User: The target is a histidine phosphatase family protein from Eubacteriales, and the binder is a nanobody.
Target sequence: MNAKIHIIRHGRTFANEKSLYCGSTDIPLSESGAKEILDFKSKGVYPKAELFITSGMKRTIETLKLIYGDVDFITIKGLREYDFGDFEMQGYNELKDRPDYQEWITDEEGNVRCPGGESKNEFYKRVDQSIQKILKEIFKRDTGSAMVICHGGVIAVIMDRLFPNKRNFYEWQPKYGLGYTLEYSNGEFKGYKNIEPTSIEPTSEETTSKHENI
Starting nanobody: QVQLVESVGGLVQPGDSLRLSCAASGPINFSFLLAWFRQVPGKEREFVSHIFDSGSTKYADSVEGRFTISRDSAKRTVYLQMNTLAPEDTAAYYCAAYIIIFFLDEGKPIETSWGQGTLVTVSS

Computed backbone of the complex, before any changes:
């Protein structure tokens, strides 16, 4: 069976604009985030698809509707963002001195839970299961293409697991409203293409000295 | 906080090589980005190189091909191998640590720590 699986990150929210953790907190797109999605749509960024899937969170559903209008879609709850528990709606500067936060961000084994939330290993497991659910829904419907709208952490895990040692894990996380097309054939993910406008490069002069090089 | 300690620099001749190391202590996670910067007195600090936990690297144009950044995750140490040194490489070299906040925004690095700096002098 051959399929193209398009997977994109939802548009910006107010939490994203303020650099706050936002996983289980169910908030809508910001006004600027919605405009950004519509701008990408006007530039022909988004492919057509036969099957539409979201995580069920407002920001993913709103992104879908802005791009494709009032289409039927399936919810796969395992595609929800990382549950940050007690860290939700707080930023790094607010959290950095908490011992429980330090324990979580330094956790190399992946078993430390955010208090009231989940661990990295729990998150990885449900994302893996969700990949199989996507394939099952495609097979069940005998379709050749799906559009999945979900979250930055989810996409990074999917890409890192499907294409190991290709990039740093952080580099897989797409910009808001962007993502990847996965090519599935003969029981395997064969490759991917970026879902993006023609090119987004930083200017070489003003922004490259300290921060863009990192 | 992560603390960073650079090795002792040195005085060398043009064409020589020198290896700097920077030992990191404190909490580290897989989102940690380690970097080298340098500063000529009276000028702004400039980027030299960085390395991700994955081993992915980047270099300033002025040092690419001559400098190599590497890391030893077990020892929590980053190295800068500087080959074919020239007088214009004379600077105070700083190790820096950045954290990429996993799941937070677009993953912009947040500067967390700097080393004390170490002087490298290439005689003219």
């Amino acid at each position: 069976m051959n399929a193209k699986i398009h997977i994109i990150r939802h548009g910006r929210t107010f939490a994203n604009e303020k650099s706050l953790y936002c996983g289980s907190t169910d908030i809508p797109l910001s006004e600027s985030g919605a405009k950004e999605i519509l701008d990408f749509k006007s530039k022909g960024v988004y492919p057509k698809a036969e099957l539409f899937i979201t995580s069920g969170m407002k920001r993913t559903i709103e992104t879908l509707k802005l791009i494709y209008g009032d289409v039927d879609f399936i919810t796969i709850k395992g595609l929800r963002e990382y549950d940050f528990g007690d860290f939700e709606m707080q930023g790094y500067n607010e959290l950095k001195d908490r011992p429980d936060y330090q324990e979580w961000i330094t956790d190399e084994e992946g078993n430390v839970r955010c208090p009231g939330g989940e661990s990295k290993n729990e998150f990885y497991k449900r994302v893996d299961q969700s990949i199989q659910k996507i394939l099952k829904e495609i097979f069940k419907r005998d379709t050749g293409s799906a559009m999945v709208i979900c979250h930055g952490g989810v996409i990074a895990v999917i890409m890192d697991r499907l294409f190991p040692n290709k990039r740093n894990f952080y580099e897989w996380q797409p910009k808001y409203g962007l993502g990847y097309t996965l090519e599935y054939s003969n029981g395997e993910f064969k490759g991917y293409k970026n879902i993006e406008p023609t090119s987004i490069e930083p200017t070489s002069e003003e922004t490259t000295s300290k921060h863009e090089n990192i | 906080q992560v603390q960073l300690v650079e090795s002792v620099g040195g005085l060398v001749q043009p064409g020589d090589s020198l290896r700097l190391s920077c030992a990191a202590s404190g909490p580290i996670n897989f989102s940690f980005l380690l970097a080298w910067f340098r500063q000529v007195p009276g000028k702004e600090r400039e980027f030299v190189s960085h390395i991700f936990d994955s081993g992915s690297t980047k270099y300033a144009d002025s040092v690419e091909g001559r400098f190599t950044i590497s890391r030893d995750s077990a020892k929590r140490t980053v190295y800068l191998q500087m080959n074919t040194l020239a007088p214009e490489d004379t600077a105070a070299y700083y190790c820096a640590a950045y954290i990429i906040i996993f799941f937070l925004d677009e993953g912009k690095p947040i500067e967390t720590s700097w080393g004390q700096g170490t002087l490298v002098t290439v005689s003219s």
What can be said about changes to it?

Model: Everything here, structures and outcomes alike, is computed by a prediction model rather than measured, and real binding may differ. Residues are numbered sequentially along each chain.

User: Trial 1 puts glycine in place of Asp53, in CDR2. What happens?

Model: The mutation is predicted to be neutral, so the incumbent stays. Asp53 only grazes the target's Asn168, and the model gives no reliable pose for the glycine. With so little contact to begin with, there was probably little to lose.

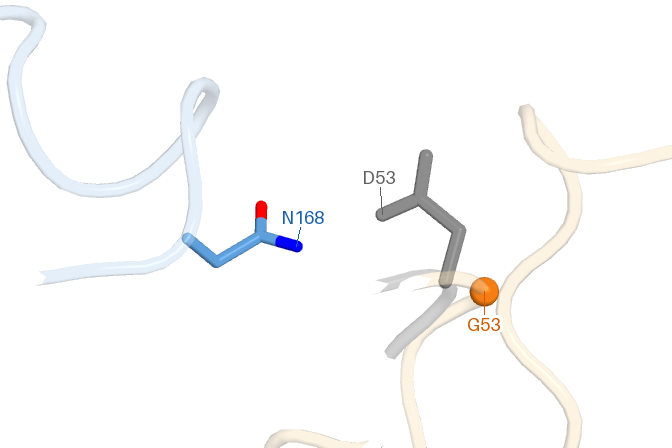
Glycine in place of Asp53 near the target's Asn168, with the old side chain gray, the new one orange and target residues blue. In every panel, a dashed line is a polar contact in that particular model; the discussion ignores those that don't recur across predictions.

User: Trial 2 combines threonine in place of Pro27, valine in place of Leu33 and leucine in place of Phe52. The first two are in CDR1, the third in CDR2. How does it fare?

Model: By the model, it is about as likely to bind as the incumbent, which is kept. Pro27 sits lightly by the target's Gln102 and Thr106, Leu33 rests on Ile214, and Phe52 covers Asn168, Tyr170 and Glu171. The new contacts can't be read with confidence. Valine and leucine are still hydrophobic, which may be why the trio is tolerated.

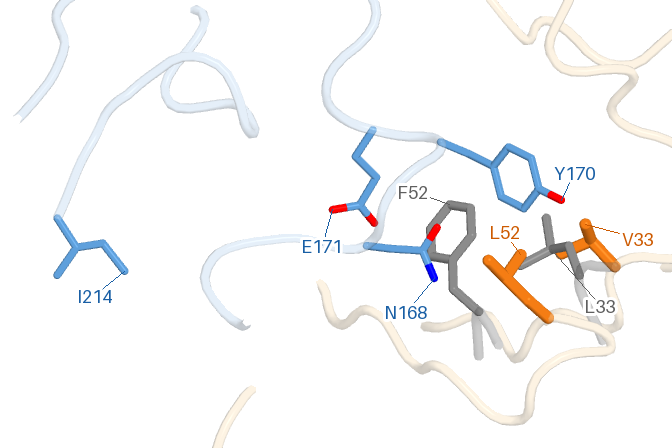
Valine in place of Leu33 and leucine in place of Phe52, with the target's Asn168, Tyr170, Glu171 and Ile214.

User: Trial 3 has tryptophan in place of Leu33, serine in place of Phe103 and glutamine in place of Lys108. What is the effect?

Model: Together they are predicted to be deleterious, and none is carried forward. In the incumbent, CDR3's Phe103 is buried among the target's Tyr82, Phe84, Trp104, Phe123 and Gly153, while Lys108 has no steady contact. Serine is small and polar, a poor replacement in such an aromatic pocket, so it is a plausible culprit. The trial doesn't separate it from the bulky tryptophan, though.

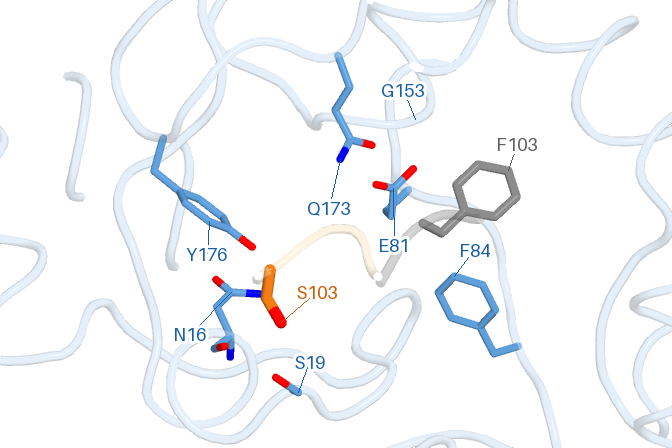
Serine in place of Phe103, laid onto the earlier design's pose, near the target's Glu81, Phe84 and Gly153.

User: Trial 4 brings threonine in place of Ser54, tyrosine in place of Phe102, methionine in place of Phe103 and lysine in place of Glu106. Does the set help?

Model: No, the set is predicted to be damaging, and the incumbent stands. Ser54 hydrogen-bonds to the target's Asn168, Phe102 lies against Phe169, Phe103 fills its pocket, and Glu106 forms a salt bridge with Arg12. Lysine would set positive charge against positive charge at Arg12, a likely cost, but four mutations at once leave the blame unassigned.

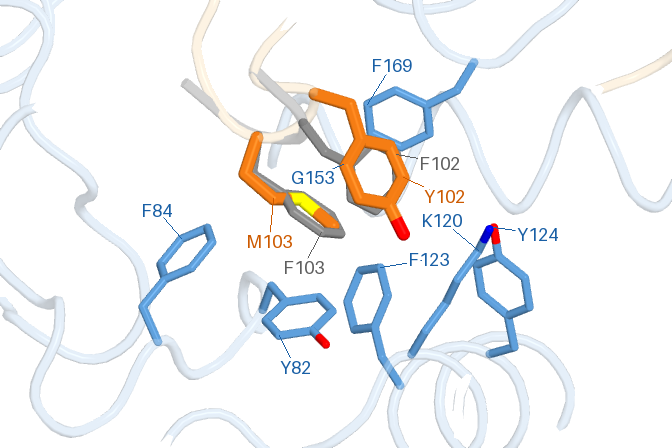
Tyrosine in place of Phe102 and methionine in place of Phe103, near the target's Tyr82, Phe84, Phe123 and Phe169.

User: Trial 5 is a single mutation in CDR3, aspartate in place of Gly107. What does the model say?

Model: It is predicted to be neutral, and it isn't adopted. This pose is readable: the backbone at Asp107 now hydrogen-bonds to the target's Tyr170, where Gly107 made only slight contact. Nearby, the binder's Asp105 gains a salt bridge with the target's Arg9, while Glu106 loses its contact with Tyr176. The gains look favorable, yet the ranking doesn't move, and the contacts don't explain why.

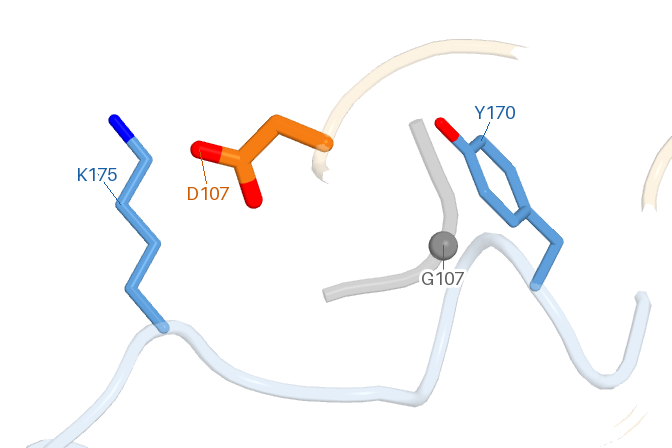
Aspartate in place of Gly107, with the old binder laid onto the new pose, near the target's Tyr170 and Lys175.

User: Trial 6 is tyrosine in place of Ile99, also in CDR3. Better or worse?

Model: Worse: the variant is less likely to bind, by the model, and Ile99 is retained. Ile99 lies against the target's Tyr92. Tyrosine is larger and carries a polar hydroxyl, so it may not fit the space isoleucine occupies, though no trustworthy pose shows this. As the only mutation here, it does account for the loss.

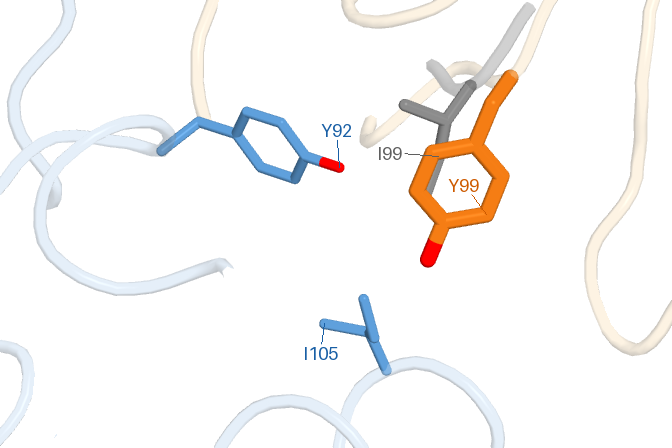
Tyrosine in place of Ile99, near the target's Tyr92 and Ile105.

User: Trial 7 joins valine in place of Asn29, methionine in place of Phe52, leucine in place of Ile101 and serine in place of Leu104. What comes of it?

Model: The group is predicted to be tolerated, with no gain, so the incumbent is unchanged. Asn29's side chain hydrogen-bonds to the backbone of the target's Ile105, Ile101 touches Tyr21 and Tyr92, and Leu104 covers Leu20 and Tyr21. Valine can't make a side-chain hydrogen bond, and serine gives up greasy surface, so a loss might be expected. None appears, and the uncertain pose doesn't say why.

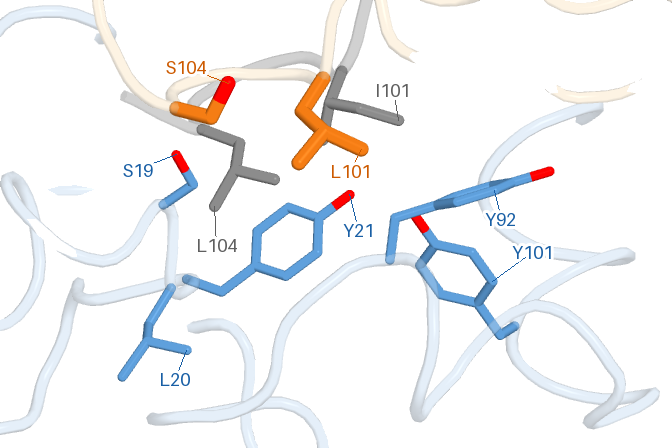
Leucine in place of Ile101 and serine in place of Leu104, near the target's Leu20, Tyr21 and Tyr92.

User: Trial 8 tests glutamate in place of Ser56, in CDR2. Does the added charge matter?

Model: Not noticeably; the mutation is predicted to be neutral and is left out. Ser56 makes only faint contact with the target's Glu171. Glutamate there could bring two negative charges together, but the model shows no penalty, perhaps because the side chain can turn away. Its pose is too uncertain to tell.

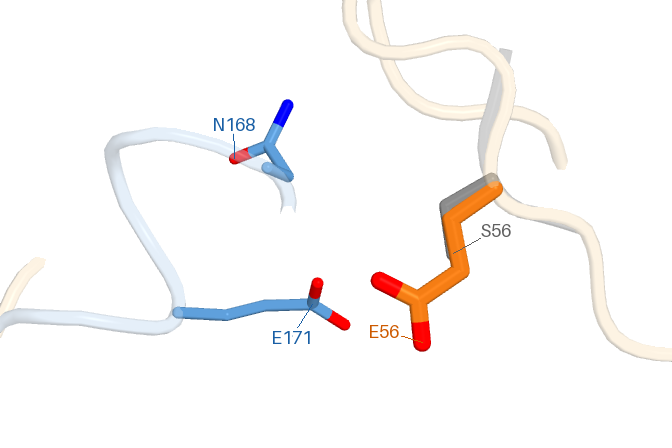
Glutamate in place of Ser56, laid onto the earlier design's pose, near the target's Asn168 and Glu171.

User: Trial 9 has serine in place of Asp53, aspartate in place of Ser54, proline in place of Phe102 and leucine in place of Glu106. How does it rank?

Model: Level with the incumbent, which remains: the combination is predicted to be neutral. Leucine can't keep Glu106's salt bridge with the target's Arg12, and proline is smaller than the phenylalanine that lay against Phe169. Either could cost something, so gains and losses may be cancelling, but no dependable pose is available to check.

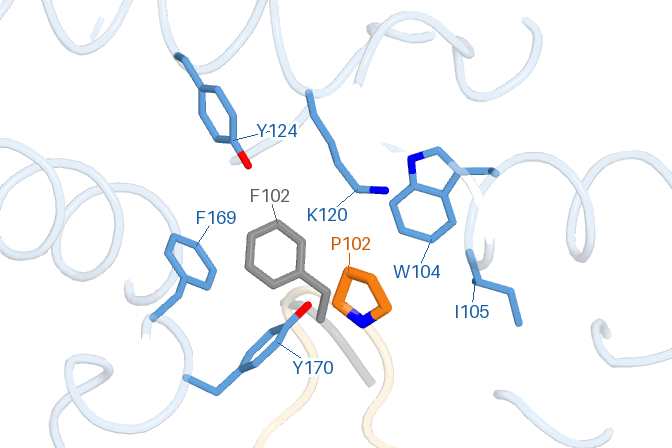
Proline in place of Phe102, near the target's Trp104, Ile105, Phe169 and Tyr170.

User: Trial 10 puts threonine in place of Asn29, in CDR1. What changes?

Model: Nothing clear in the ranking: the mutation is predicted to be tolerated, and Asn29 stays. Asn29 hydrogen-bonds to the backbone of the target's Ile105 and touches Thr106. Threonine is also polar and can hydrogen-bond, which may be why it is accepted, though its own contacts are not resolved.

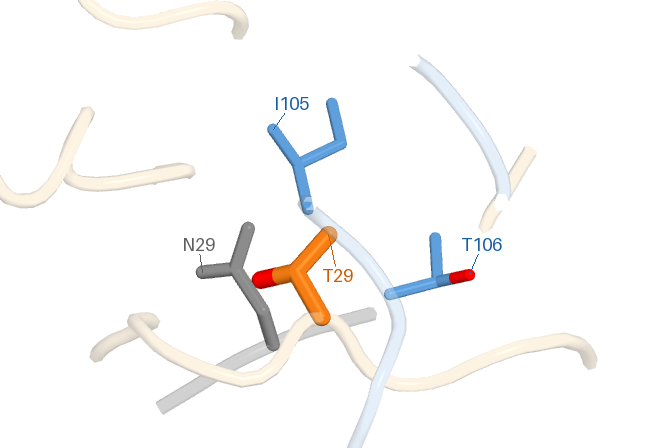
Threonine in place of Asn29, near the target's Ile105 and Thr106.

User: Trial 11 changes three CDR3 residues: tryptophan in place of Ile101, tyrosine in place of Asp105 and isoleucine in place of Glu106. The outcome?

Model: The trio is predicted to be deleterious and is dropped. Asp105 hydrogen-bonds to the target's Ser19, and Glu106 pairs with Arg12. The mutations remove both acids beside a basic patch, which probably hurts, but the larger tryptophan could contribute too, and the trial can't divide the loss.

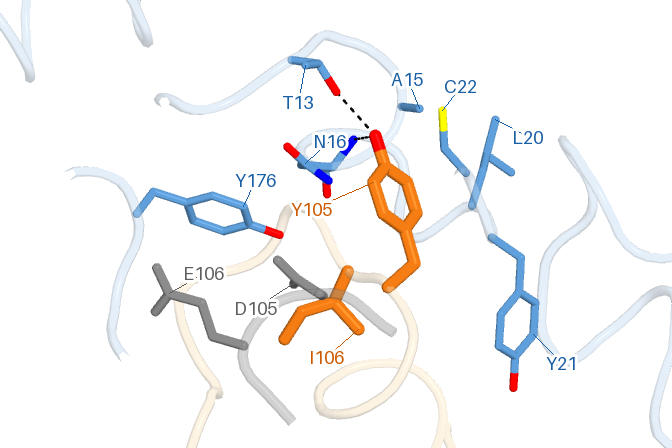
Tyrosine in place of Asp105 and isoleucine in place of Glu106, near the target's Leu20, Tyr21 and Tyr176.

User: Trial 12 pairs tyrosine in place of Phe52 and glycine in place of Ser56 with leucine in place of Phe103. Is that any better?

Model: It is predicted to be neutral, so the incumbent holds. Tyr52 keeps the target's Asn168 but loses Tyr170 and Glu171. Leu103 still reaches Tyr82, Phe84 and Gly153, without Trp104 and Phe123. Gly56 has no steady contact. Leucine is smaller than phenylalanine but still hydrophobic, which may be enough to hold the pocket.

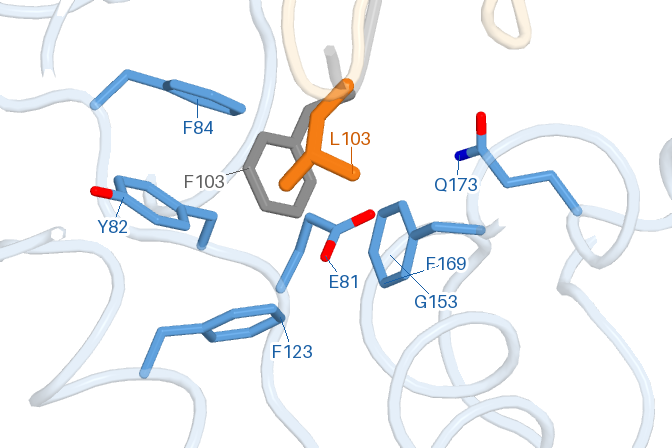
Leucine in place of Phe103, near the target's Tyr82, Phe84, Phe123 and Gly153.

User: Trial 13 has tyrosine in place of Asp53, glutamate in place of Ser56, proline in place of Asp105 and proline in place of Ile110. What now?

Model: This set is less likely to bind, by the model, and is not kept. Proline at 105 removes the acid that hydrogen-bonds to the target's Ser19, and Ile110 had rested on Tyr92. Two new prolines may also stiffen CDR3 in an unsuitable shape. That is only an inference, since the pose is unclear and the mutations came together.

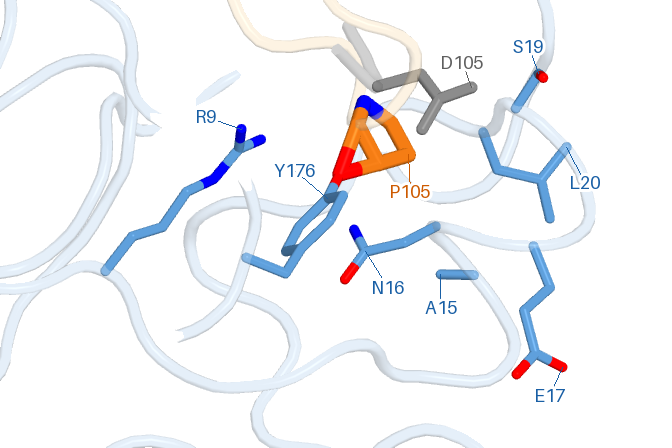
Proline in place of Asp105, near the target's Arg9, Ser19, Leu20 and Tyr176.

User: Trial 14 spans CDR3: phenylalanine in place of Tyr98, leucine in place of Ile100, methionine in place of Leu104 and lysine in place of Ile110. Does it beat the incumbent?

Model: Yes, it is predicted to be beneficial, and all four mutations carry forward in a new incumbent. Met104 keeps the target's Leu20 and Tyr21, adds Ser19 and Gly91, and its backbone hydrogen-bonds to Gln173. Leu100 stays on Tyr170 and Lys110 on Tyr92, while Phe98 loses steady contact with Ile214. Methionine's long, flexible side chain may explain the wider coverage, but the credit belongs to the set.

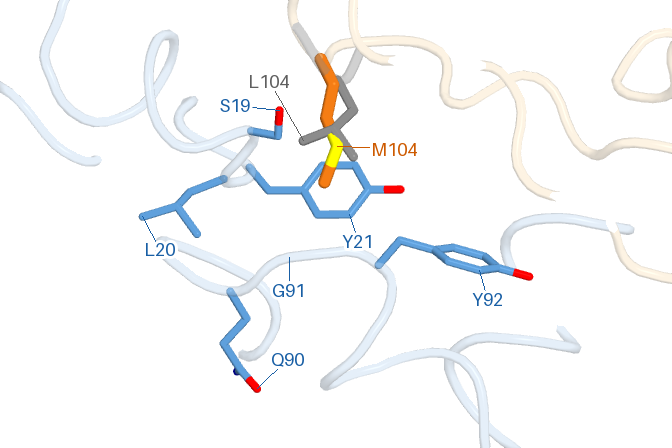
Methionine in place of Leu104, near the target's Ser19, Leu20, Tyr21 and Gly91.

User: Trial 15 builds on that with serine in place of Phe30, proline in place of Phe102 and glutamate in place of Gly107. The result?

Model: It is predicted to be strongly advantageous, and all three join the incumbent. Pro102 trades the target's Phe169 and Tyr170 for Trp104 and Ile105, and its backbone hydrogen-bonds to Tyr21. Ser30 and Glu107 keep the backbone hydrogen bonds already made at their positions, to Asn168 and Tyr170. Asp105 gains a salt bridge with Arg9, though Glu106 loses its own with Arg12. Compact, hydrophobic proline may suit the Trp104 and Ile105 surface, but no single mutation can claim the gain.

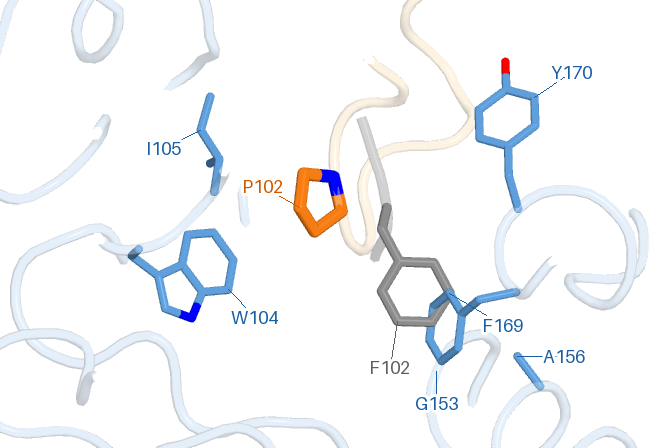
Proline in place of Phe102, near the target's Trp104, Ile105, Phe169 and Tyr170.

User: Trial 16 is asparagine in place of Ser31, in CDR1. What does it do?

Model: It is predicted to be beneficial, and it is carried forward. Ser31 only brushed the target's Ile105; Asn31's side chain hydrogen-bonds to that residue's backbone. Asn29 shifts its own hydrogen bond from the backbone of Thr106 to that of Ile105. Asparagine's longer polar side chain probably reaches what serine couldn't.

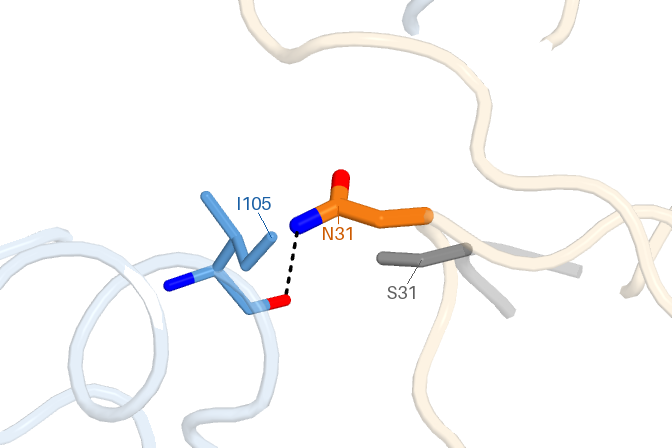
Asparagine in place of Ser31, near the target's Ile105.

User: Which design is best overall?

Model: The one from trial 16, predicted to be far better than the start, with a confident modelled interface. It carries Ser30, Asn31, Phe98, Leu100, Pro102, Met104, Glu107 and Lys110.
Final nanobody: QVQLVESVGGLVQPGDSLRLSCAASGPINSNFLLAWFRQVPGKEREFVSHIFDSGSTKYADSVEGRFTISRDSAKRTVYLQMNTLAPEDTAAYYCAAFILIPFMDEEKPKETSWGQGTLVTVSS

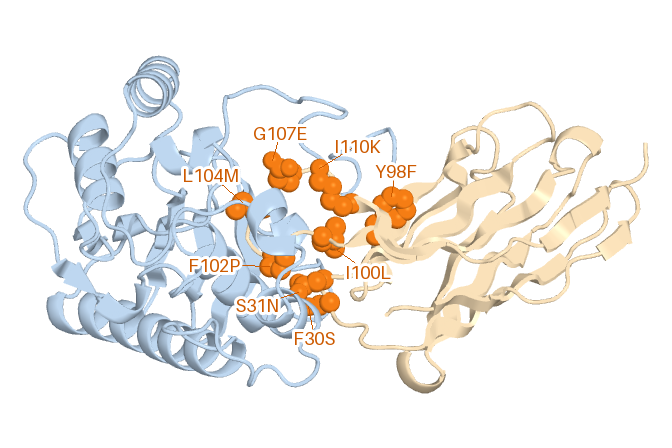
The final complex, with the target pale blue, the binder pale orange and the side chains that differ from the start as orange spheres.

User: So what does this target want from a binder?

Model: The predictions favor a CDR3 that does most of the work, with CDR1 and CDR2 in support.

At 103, they favor a hydrophobic side chain for the pocket around the target's Tyr82, Phe84 and Phe123. Phenylalanine fills it and leucine is tolerated in company, while the sets with serine or methionine do worse. At 99, keep isoleucine: tyrosine alone is damaging. Methionine at 104 and proline at 102 belong to improved sets, but proline was only neutral in an earlier one, so its value may depend on its surroundings.

Acids suit the basic patch. In the final model, Asp105 pairs with the target's Arg9 and Lys210, and Glu106 with Arg12. Both sets that replace Asp105 do worse. Glu106 is less certain, since a set with leucine there is neutral.

In CDR1, asparagine at 31 is the clearest single gain, reaching the backbone of the target's Ile105. Position 29 is more forgiving, as is 52 in CDR2, where several hydrophobic or aromatic side chains are tolerated.

What to avoid, with less certainty because the mutations came in groups, is tryptophan at 33 or 101, and proline at 105 or 110.